Designing a nanobody against Rubritalea ribosome recycling factor

The target is ribosome recycling factor from Rubritalea, or possibly one domain of it.

Target sequence: MEPTSVLEEIEMTMEAAIEHMGVEFGSVRTGKASPSLVENVVVDVKSYGSKMKLRELAVITTPEPRQIMIQPYDASTVEDIDRGIREAQLGFNPVNEGKTLRLPIPELTEERRQEMVKRVKSISEDIKVRLRGCRKDGMDSGKKMKAENVLTEDSLRDFEAEVQEITNKYTKQVDEATASKEAEVMTV

The binder is a nanobody of 123 residues, numbered sequentially along the chain rather than by an antibody scheme.

Starting sequence: QVQLQESGGGLVQAGDSLRLSCAASGRTDSIRIMGWFRQAPGKEREFVAASRFLTRYADSVKGRFTISRNNAKNTVYLQMNSLKPEDTAVYYCVASDKRGYSAEETLAEADYWGQGTQVTVSS

Here is the predicted structure of the unmutated complex.
């Protein structure tokens, strides 16, 4: 057990927690357009006689913050896609522009925004729990290395200071990302 | 008391490298953290790098500067690669015999500072 390697593993573990938080924050709806809102919608394509996911049938882009543009690979499927989106009951009302569909994304209600803020805070707290657990594992490793004479009392204190500094760094990143996501959710 | 003496500064062109050295003498067994700060003309001193168990760097120098330490010689080094005109400053070696969680903050408040060595990077 080598002290620098243990510290590097702690950093990697905390970095992974931050990456996971980013994924979880990405699943929190903000009223902002994203292809992920519709890409898995199942469309019954009558001309093909089959059911397919929207991402298999069209290029999906977000030219504006609250609009999705759907460009079917085959223009004859536009009406099937329109119907599929409406039947998915996602609260979207497609506008058929002939060869493309535009999908206005309505703003979240105040009630929905408050629900999303609560979700963001819950994710943040779960991540902080993971950081505290990693910190504890690091402190326990330091005590073990002292018991094994890898660390002295003085170098154990230095090791513990490193663990705490790493923890403070990633805790700050959690707080900053959380504040940014909350602001994004609350933006009308 | 700990005395710190920097060396290796000079005038170089952008893109060049320099290696700074800092020799510590006196009661060096009490040193917990060593590092480098710099001060450009008309600016406040700013953190560059620190060495404890881990090395730490200011964002402006990450990937270009490397701190290293030879405990047998009580010497710390700063390898500065890909130098830019913005790196022009007096570089101070710093040592602390204190404990603290933040290596940077602990060094910023340290009692032992070298006299500094000038690094000038021309465009």
């Amino acid at each position: 057990m080598e002290p620098t390697s243990v510290l590097e593993e702690i950093e990697m573990t905390m970095e992974a927690a931050i990456e996971h938080m980013g994924v979880e924050f990405g699943s929190v709806r903000t009223g902002k357009a994203s292809p992920s809102l519709v890409e898995n919608v199942v469309v019954d394509v009558k001309s093909y006689g089959s059911k397919m996911k929207l991402r298999e049938l069209a290029v999906i882009t977000t030219p504006e913050p609250r609009q999705i543009m759907i460009q079917p690979y085959d223009a004859s499927t536009v009406e099937d896609i329109d119907r599929g989106i409406r039947e998915a009951q996602l609260g979207f009302n497609p506008v058929n522009e002939g060869k493309t569909l535009r999908l206005p994304i309505p703003e979240l209600t105040e009630e929905r925004r408050q629900e999303m803020v609560k979700r963001v805070k819950s994710i943040s707290e779960d991540i902080k729990v993971r950081l505290r657990g990693c910190r504890k594992d690091g402190m326990d490793s330091g005590k073990k290395m002292k018991a094994e004479n890898v660390l002295t009392e003085d170098s154990l204190r230095d090791f513990e200071a490193e663990v705490q500094e790493i923890t403070n760094k990633y805790t700050k990143q959690v707080d900053e990302a959380t504040a940014s996501k909350e602001a994004e959710v609350m933006t009308v | 008391q700990v005395q710190l003496q920097e060396s290796g500064g000079g005038l170089v062109q952008a893109g060049d490298s320099l290696r700074l050295s800092c020799a510590a003498s006196g009661r060096t067994d009490s040193i917990r953290i060593m590092g480098w700060f710099r001060q450009a003309p008309g600016k406040e001193r700013e953190f560059v790098a620190a060495s404890r168990f881990l090395t730490r760097y200011a964002d402006s120098v990450k990937g270009r500067f490397t701190i290293s330490r030879n405990n047998a010689k009580n010497t710390v080094y700063l390898q500065m690669n890909s130098l830019k005109p913005e790196d022009t400053a007096v570089y101070y070696c710093v040592a602390s015999d204190k404990r603290g969680y933040s290596a940077e903050e602990t060094l910023a408040e340290a009692d032992y500072w070298g006299q500094g060595t000038q690094v000038t990077v021309s465009s």

The site is mostly helical. It includes acidic target residues such as D154, D158, E162 and E165, the basic R157, and the nonpolar P3, L7, L151, F159, A161 and I166. All structures and binding outcomes here are computed, not measured. Each trial edits the working design, the best so far, and is compared with it.

Problem 1. Binder R56, in CDR2, forms salt bridges with target E162 and E165, while binder Y101, in CDR3, rests against target A161 and Q164. What is the net effect of R56K/Y101G on predicted binding?

Solution. A large predicted loss. The variant cannot be placed on the target with confidence. Lysine may bridge two carboxylates less well than arginine's broad guanidinium group, but the paired edits leave the cause open.

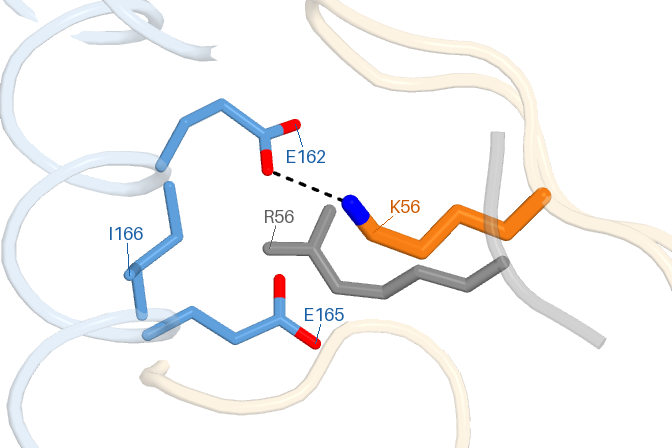
R56K beside target E162, E165 and I166, with the old side chain gray, the new one orange and target residues blue. Throughout, dashed lines are the polar contacts of just the one model drawn; the text follows the consensus of the predictions, so the two can differ.

Problem 2. Binder L54, in CDR2, lies against target L7, E162 and I166, and binder S102, in CDR3, grazes target E165. Is L54I/S102N predicted to be a stronger binder, a weaker binder, or no different?

Solution. A weaker binder in the prediction, with no reliable pose. Isoleucine branches closer to the backbone and may fit leucine's space poorly, though the asparagine could also be responsible.

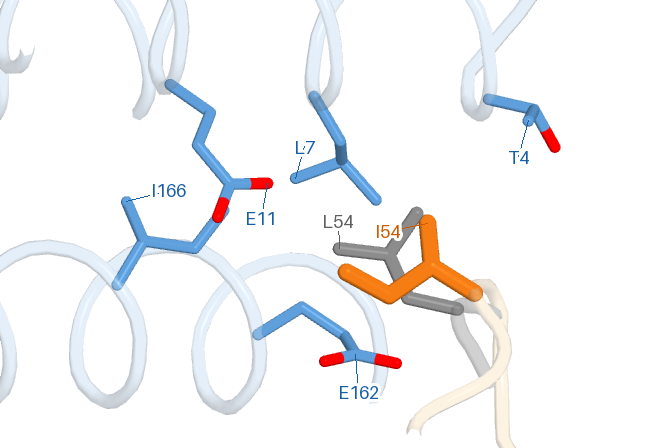
L54I among target L7, E162 and I166.

Problem 3. Binder R32, in CDR1, pairs with target D158. Binder F53, in CDR2, touches target P3, L7, L151, S155, D158, F159 and E162. How does R32K/F53V affect the computed favourability of binding?

Solution. It is essentially unaffected. K32 pairs with target D154 instead. V53 retains only L7, D158 and E162, including a backbone hydrogen bond to E162. The contacts do not explain why so much lost packing goes unpenalized, and the starting design stays.

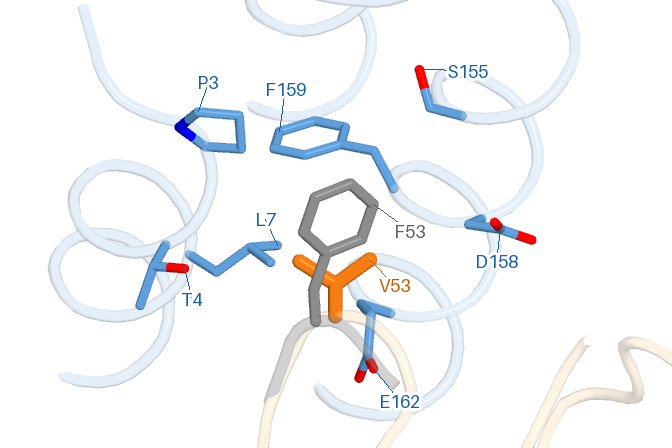
F53V near target P3, L7, D158, F159 and E162.

Problem 4. Return to binder R56 and its salt bridges with target E162 and E165. Where does R56E land relative to the working design?

Solution. Far below it in predicted binding, and without a dependable pose. The edit would put a negative charge beside two others, so repulsion probably replaces attraction.

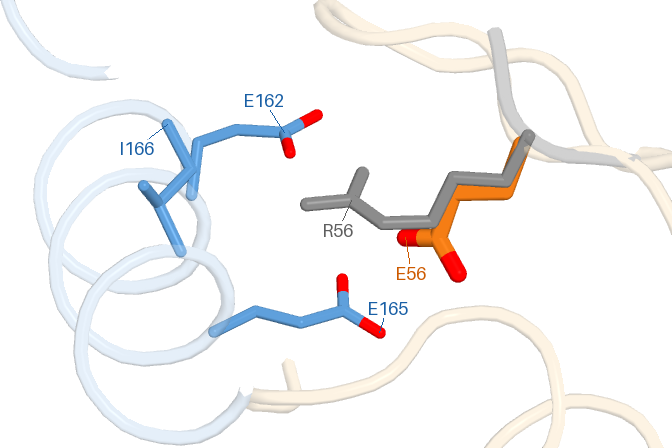
R56E laid onto the earlier design's pose, beside target E162, E165 and I166.

Problem 5. Binder Y101 leans on target A161 and Q164. What is the net predicted effect on binding of Y101Q?

Solution. No appreciable effect is predicted, so tyrosine stays. Q101 keeps the contact with Q164 and hydrogen-bonds to target N168, while binder R99 now sits near the like charge of target R157. Gains and losses may cancel, and the aromatic ring seems dispensable.

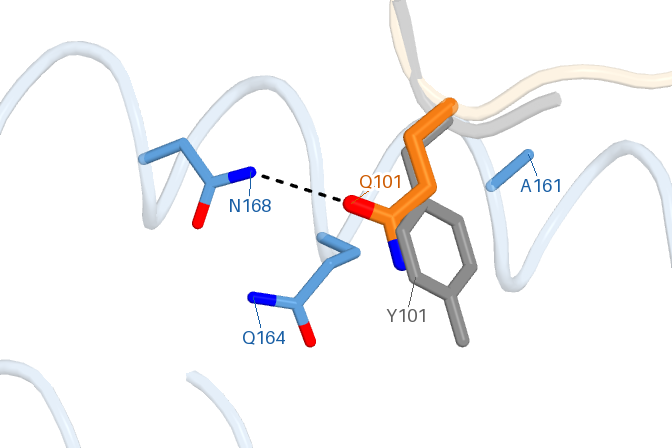
Y101Q with target A161, Q164 and N168.

Problem 6. Take the same binder Y101, against target A161 and Q164. Into which predicted bin does Y101R go: stronger, weaker or unchanged?

Solution. Weaker, by the computation. R101 only brushes target A161, E165 and N168 and forms no salt bridge. It apparently gives up the tyrosine's packing without finding a partner for its charge.

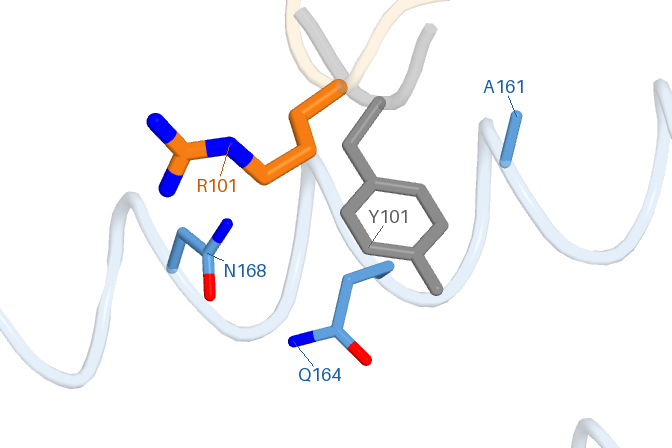
Y101R with target A161, Q164 and N168.

Problem 7. Binder A103, in CDR3, hydrogen-bonds through its backbone to target E165. How does A103G affect the modelled favourability of binding?

Solution. Modelled favourability goes down. G103 makes the same hydrogen bond, so the contacts offer no explanation. Glycine may loosen the loop here, making the bound shape costlier to hold.

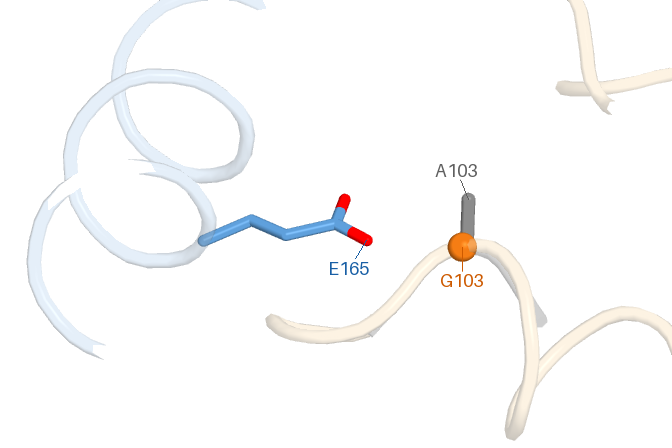
A103G beside target E165.

Problem 8. Binder R99, in CDR3, forms a salt bridge with target D154 and lies against target R157, while binder Y101 touches A161 and Q164. Where does R99S/Y101G land relative to the working design?

Solution. Above it in predicted binding, and it becomes the working design. S99 touches and hydrogen-bonds to target D158, and G101 just skims A161 and E165. Removing a positive charge beside R157 may be worth more than the lost salt bridge, although neither edit can be credited alone. Y101G also appeared in trial 1, which casts more suspicion on R56K there.

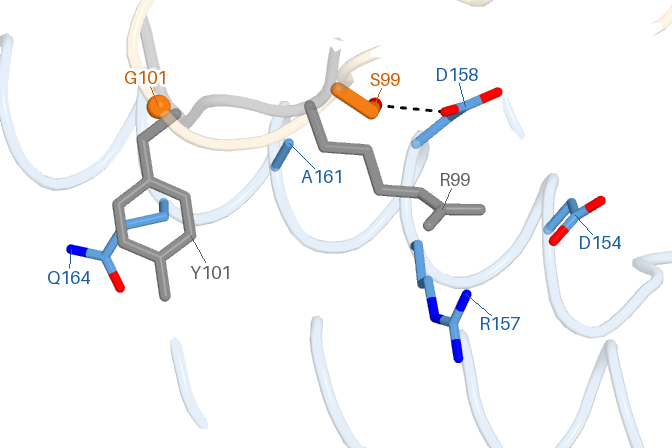
R99S/Y101G near target D154, R157, D158, A161 and Q164.

Problem 9. Binder R32 now rests on target D154 as well as pairing with D158. What net effect on binding is expected from R32K alone?

Solution. A net predicted loss. K32 pairs with D154 and leaves D158, and binder F53 loses its contact with target S155. Arginine may be better at spanning both aspartates. The neutral trial 3 also contained R32K, but with V53 and a different CDR3, so its cost may depend on context.

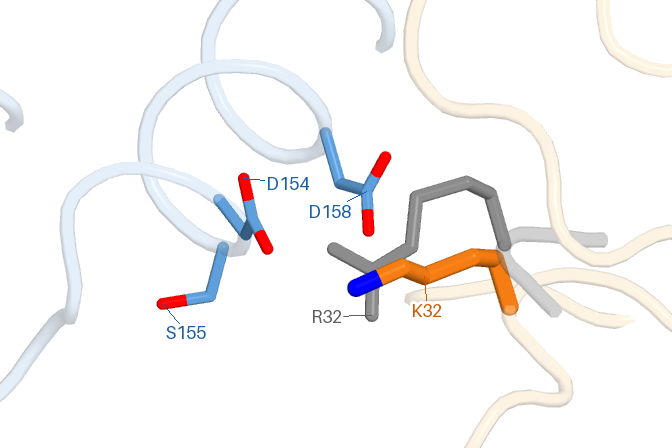
R32K beside target D154, S155 and D158.

Problem 10. Binder F53 covers the patch around target P3, L7 and F159, and binder L54 meets L7, E162 and I166. Is F53I/L54S expected to bind more strongly, more weakly or the same?

Solution. More weakly, the prediction says. I53 loses target L151 and S155. S54 adds a hydrogen bond to E162 but gives up leucine's packing. Binder R52 also slips off A161, and R56 loses its salt bridge with E162. Reduced nonpolar burial is a plausible cause, though the two edits cannot be separated.

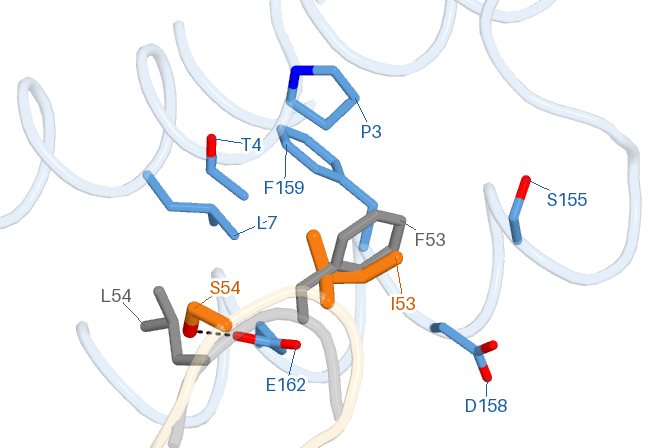
F53I/L54S among target P3, L7, S155, F159 and E162.

Problem 11. Binder A103 holds target E165 by a backbone hydrogen bond. What does A103L do to the computed favourability of binding?

Solution. It is about unchanged, and alanine stays. L103 keeps the bond and adds no packing. Binder S99 switches its hydrogen bond from target D158 to R157, and the backbone of binder G100 picks up D158, while R52 and R56 lose packing against A161 and E165 respectively. These shifts seem to balance.

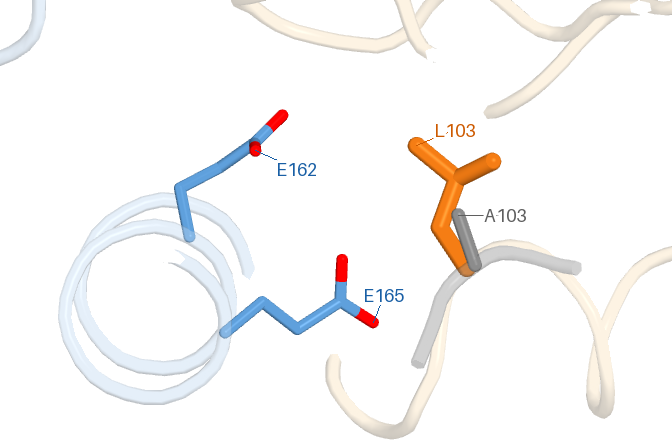
A103L beside target E162 and E165.

Problem 12. Binder R32 forms a salt bridge with target D158, and binder S99 hydrogen-bonds to that same residue. Where does R32Y/S99D land against the working design?

Solution. Far below it in predicted binding, with no trustworthy placement on the target. The pair removes a positive charge and adds a negative one near target D154 and D158, and either change could be damaging.

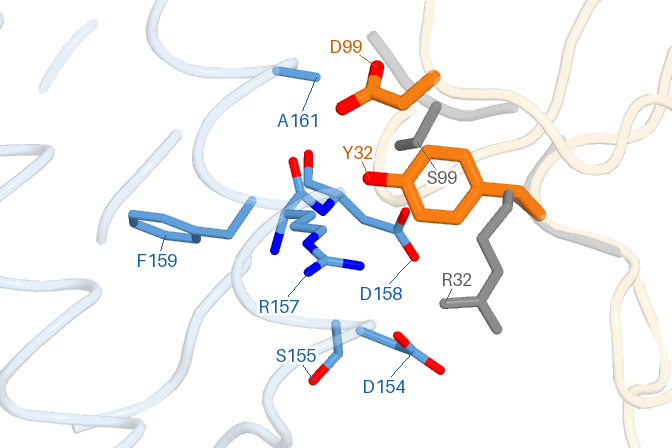
R32Y/S99D laid onto the earlier design's pose, near target D154, R157 and D158.

Problem 13. Binder L54 nestles against target L7 and I166, with its backbone bonded to E162. What is the net effect of L54Y on modelled binding?

Solution. A large modelled loss, and the pose becomes uncertain. Tyrosine is probably too bulky for this space. Since the variants carrying isoleucine and serine also fell behind, the position may need leucine's particular shape and nonpolar character.

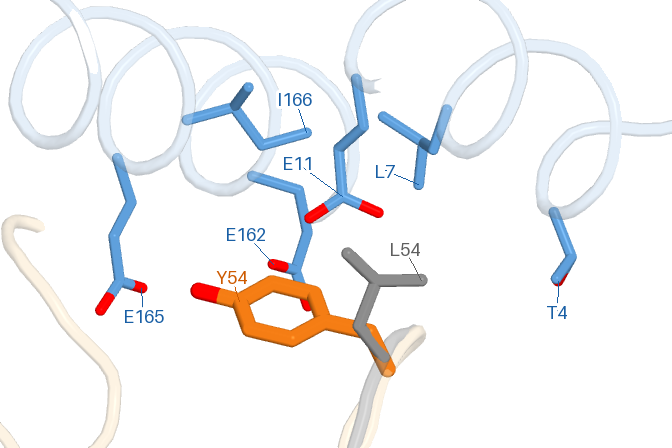
L54Y laid onto the earlier design's pose, among target L7, E11, E162 and I166.

Problem 14. Binder R52, in CDR2, lies along target D158, A161 and E162 and forms salt bridges with E162 and E165. Which predicted bin takes R52K: stronger, weaker or unchanged?

Solution. Much weaker in the prediction, and no convincing pose emerges. The charge is conserved, so the likely loss is arginine's flat guanidinium group, which can hydrogen-bond in several directions at once.

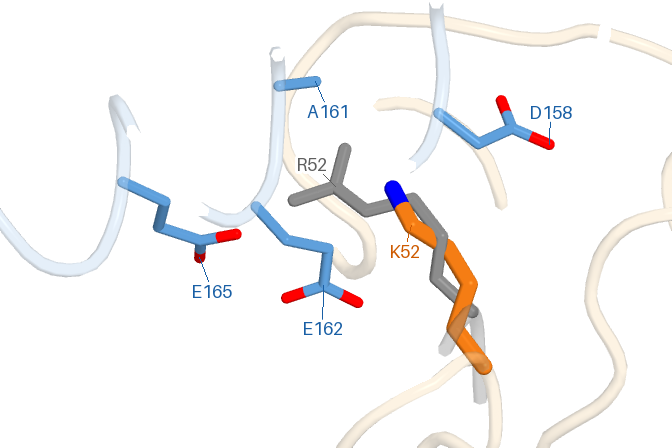
R52K beside target D158, A161, E162 and E165.

Problem 15. Binder R32 pairs with target D158, and binder R56 with E162 and E165. How does R32H/R56I affect the predicted favourability of binding?

Solution. Predicted favourability drops sharply. H32 touches target D154 and D158 and hydrogen-bonds to the latter, I56 hardly reaches the glutamates, and binder R52 loses A161. Both positions give up their salt bridges, which probably accounts for the fall, in unknown shares.

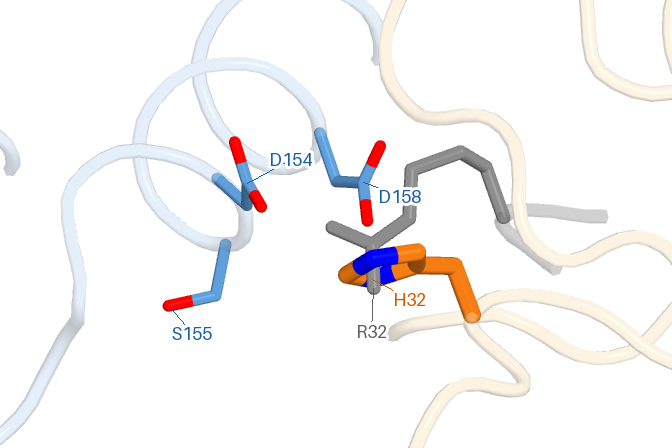
R32H beside target D154, S155 and D158.

Problem 16. Binder S99 touches and hydrogen-bonds to target D158. Where does S99F land relative to the working design?

Solution. Above it in computed binding, and the edit is carried forward. F99 gives up the hydrogen bond and settles against target D154 and R157, while binder R32 gains packing on D158. The ring plausibly covers the surface that the original arginine reached, without bringing a positive charge next to R157.

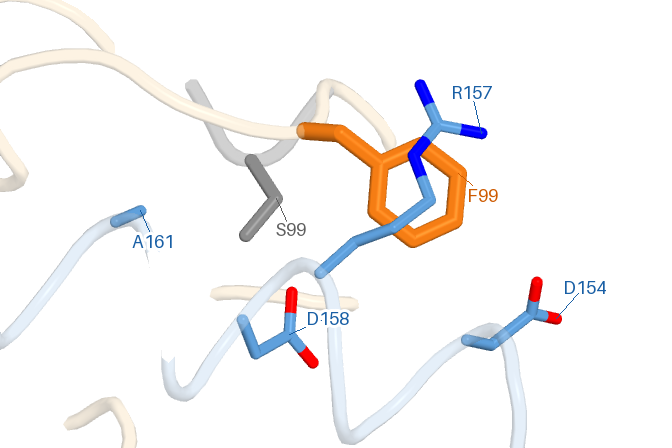
S99F near target D154, R157, D158 and A161.

Problem 17. Binder F99 sits against target D154 and R157, and binder S102 lightly touches E165. What is the net predicted effect of F99N/S102Y?

Solution. A large predicted loss. N99 hydrogen-bonds to target D158, while Y102 contacts E165 and N168 and bonds to the N168 backbone. Binder R32 loses its packing on D158, and L54 loses I166. Removing the ring at 99 probably hurts, and the tyrosine may also displace the binder, but neither is isolated.

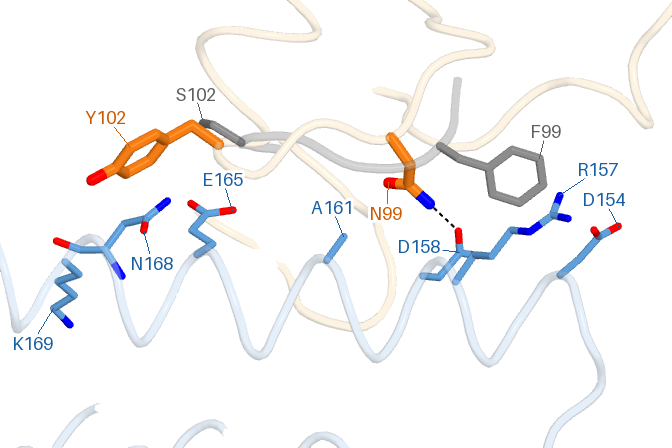
F99N/S102Y near target D154, R157, D158, E165 and N168.

The best design overall is the one from trial 16, which differs from the start by R99F/Y101G. Its predicted binding is far better than the start's, and its modelled interface is moderately confident.

Final sequence: QVQLQESGGGLVQAGDSLRLSCAASGRTDSIRIMGWFRQAPGKEREFVAASRFLTRYADSVKGRFTISRNNAKNTVYLQMNSLKPEDTAVYYCVASDKFGGSAEETLAEADYWGQGTQVTVSS

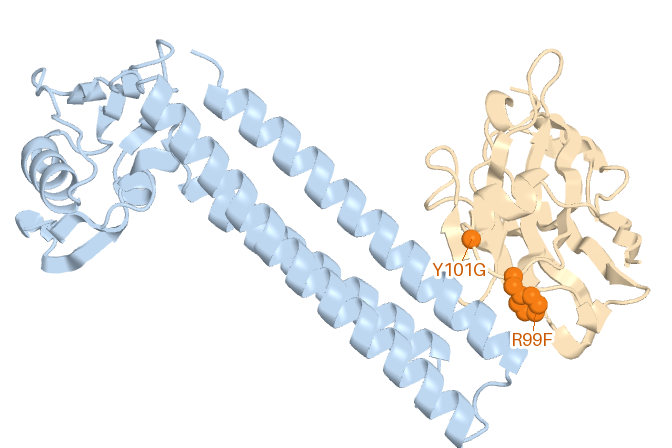
The whole final complex, with the target pale blue, the binder pale orange and the side chains that differ from the start as orange spheres.

What does this target want from a binder? The predictions favor arginines facing its acidic residues: binder R52 and R56 at target E162 and E165, and binder R32 at target D158. Beside them, binder F53 and L54 cover the nonpolar patch around target L7, F159 and I166 while their backbones bond to E162. Leucine is favored at 54, whereas the need for a ring at 53 is less certain.

In CDR3, the predictions favor phenylalanine at 99 against target D154 and R157. Glycine serves at 101 in that setting, and alanine or leucine at 103, whose backbone holds target E165. They disfavor acidic side chains facing the target's carboxylates, lysine as a stand-in for arginine, a bulky ring at 54, arginine at 101 and glycine at 103.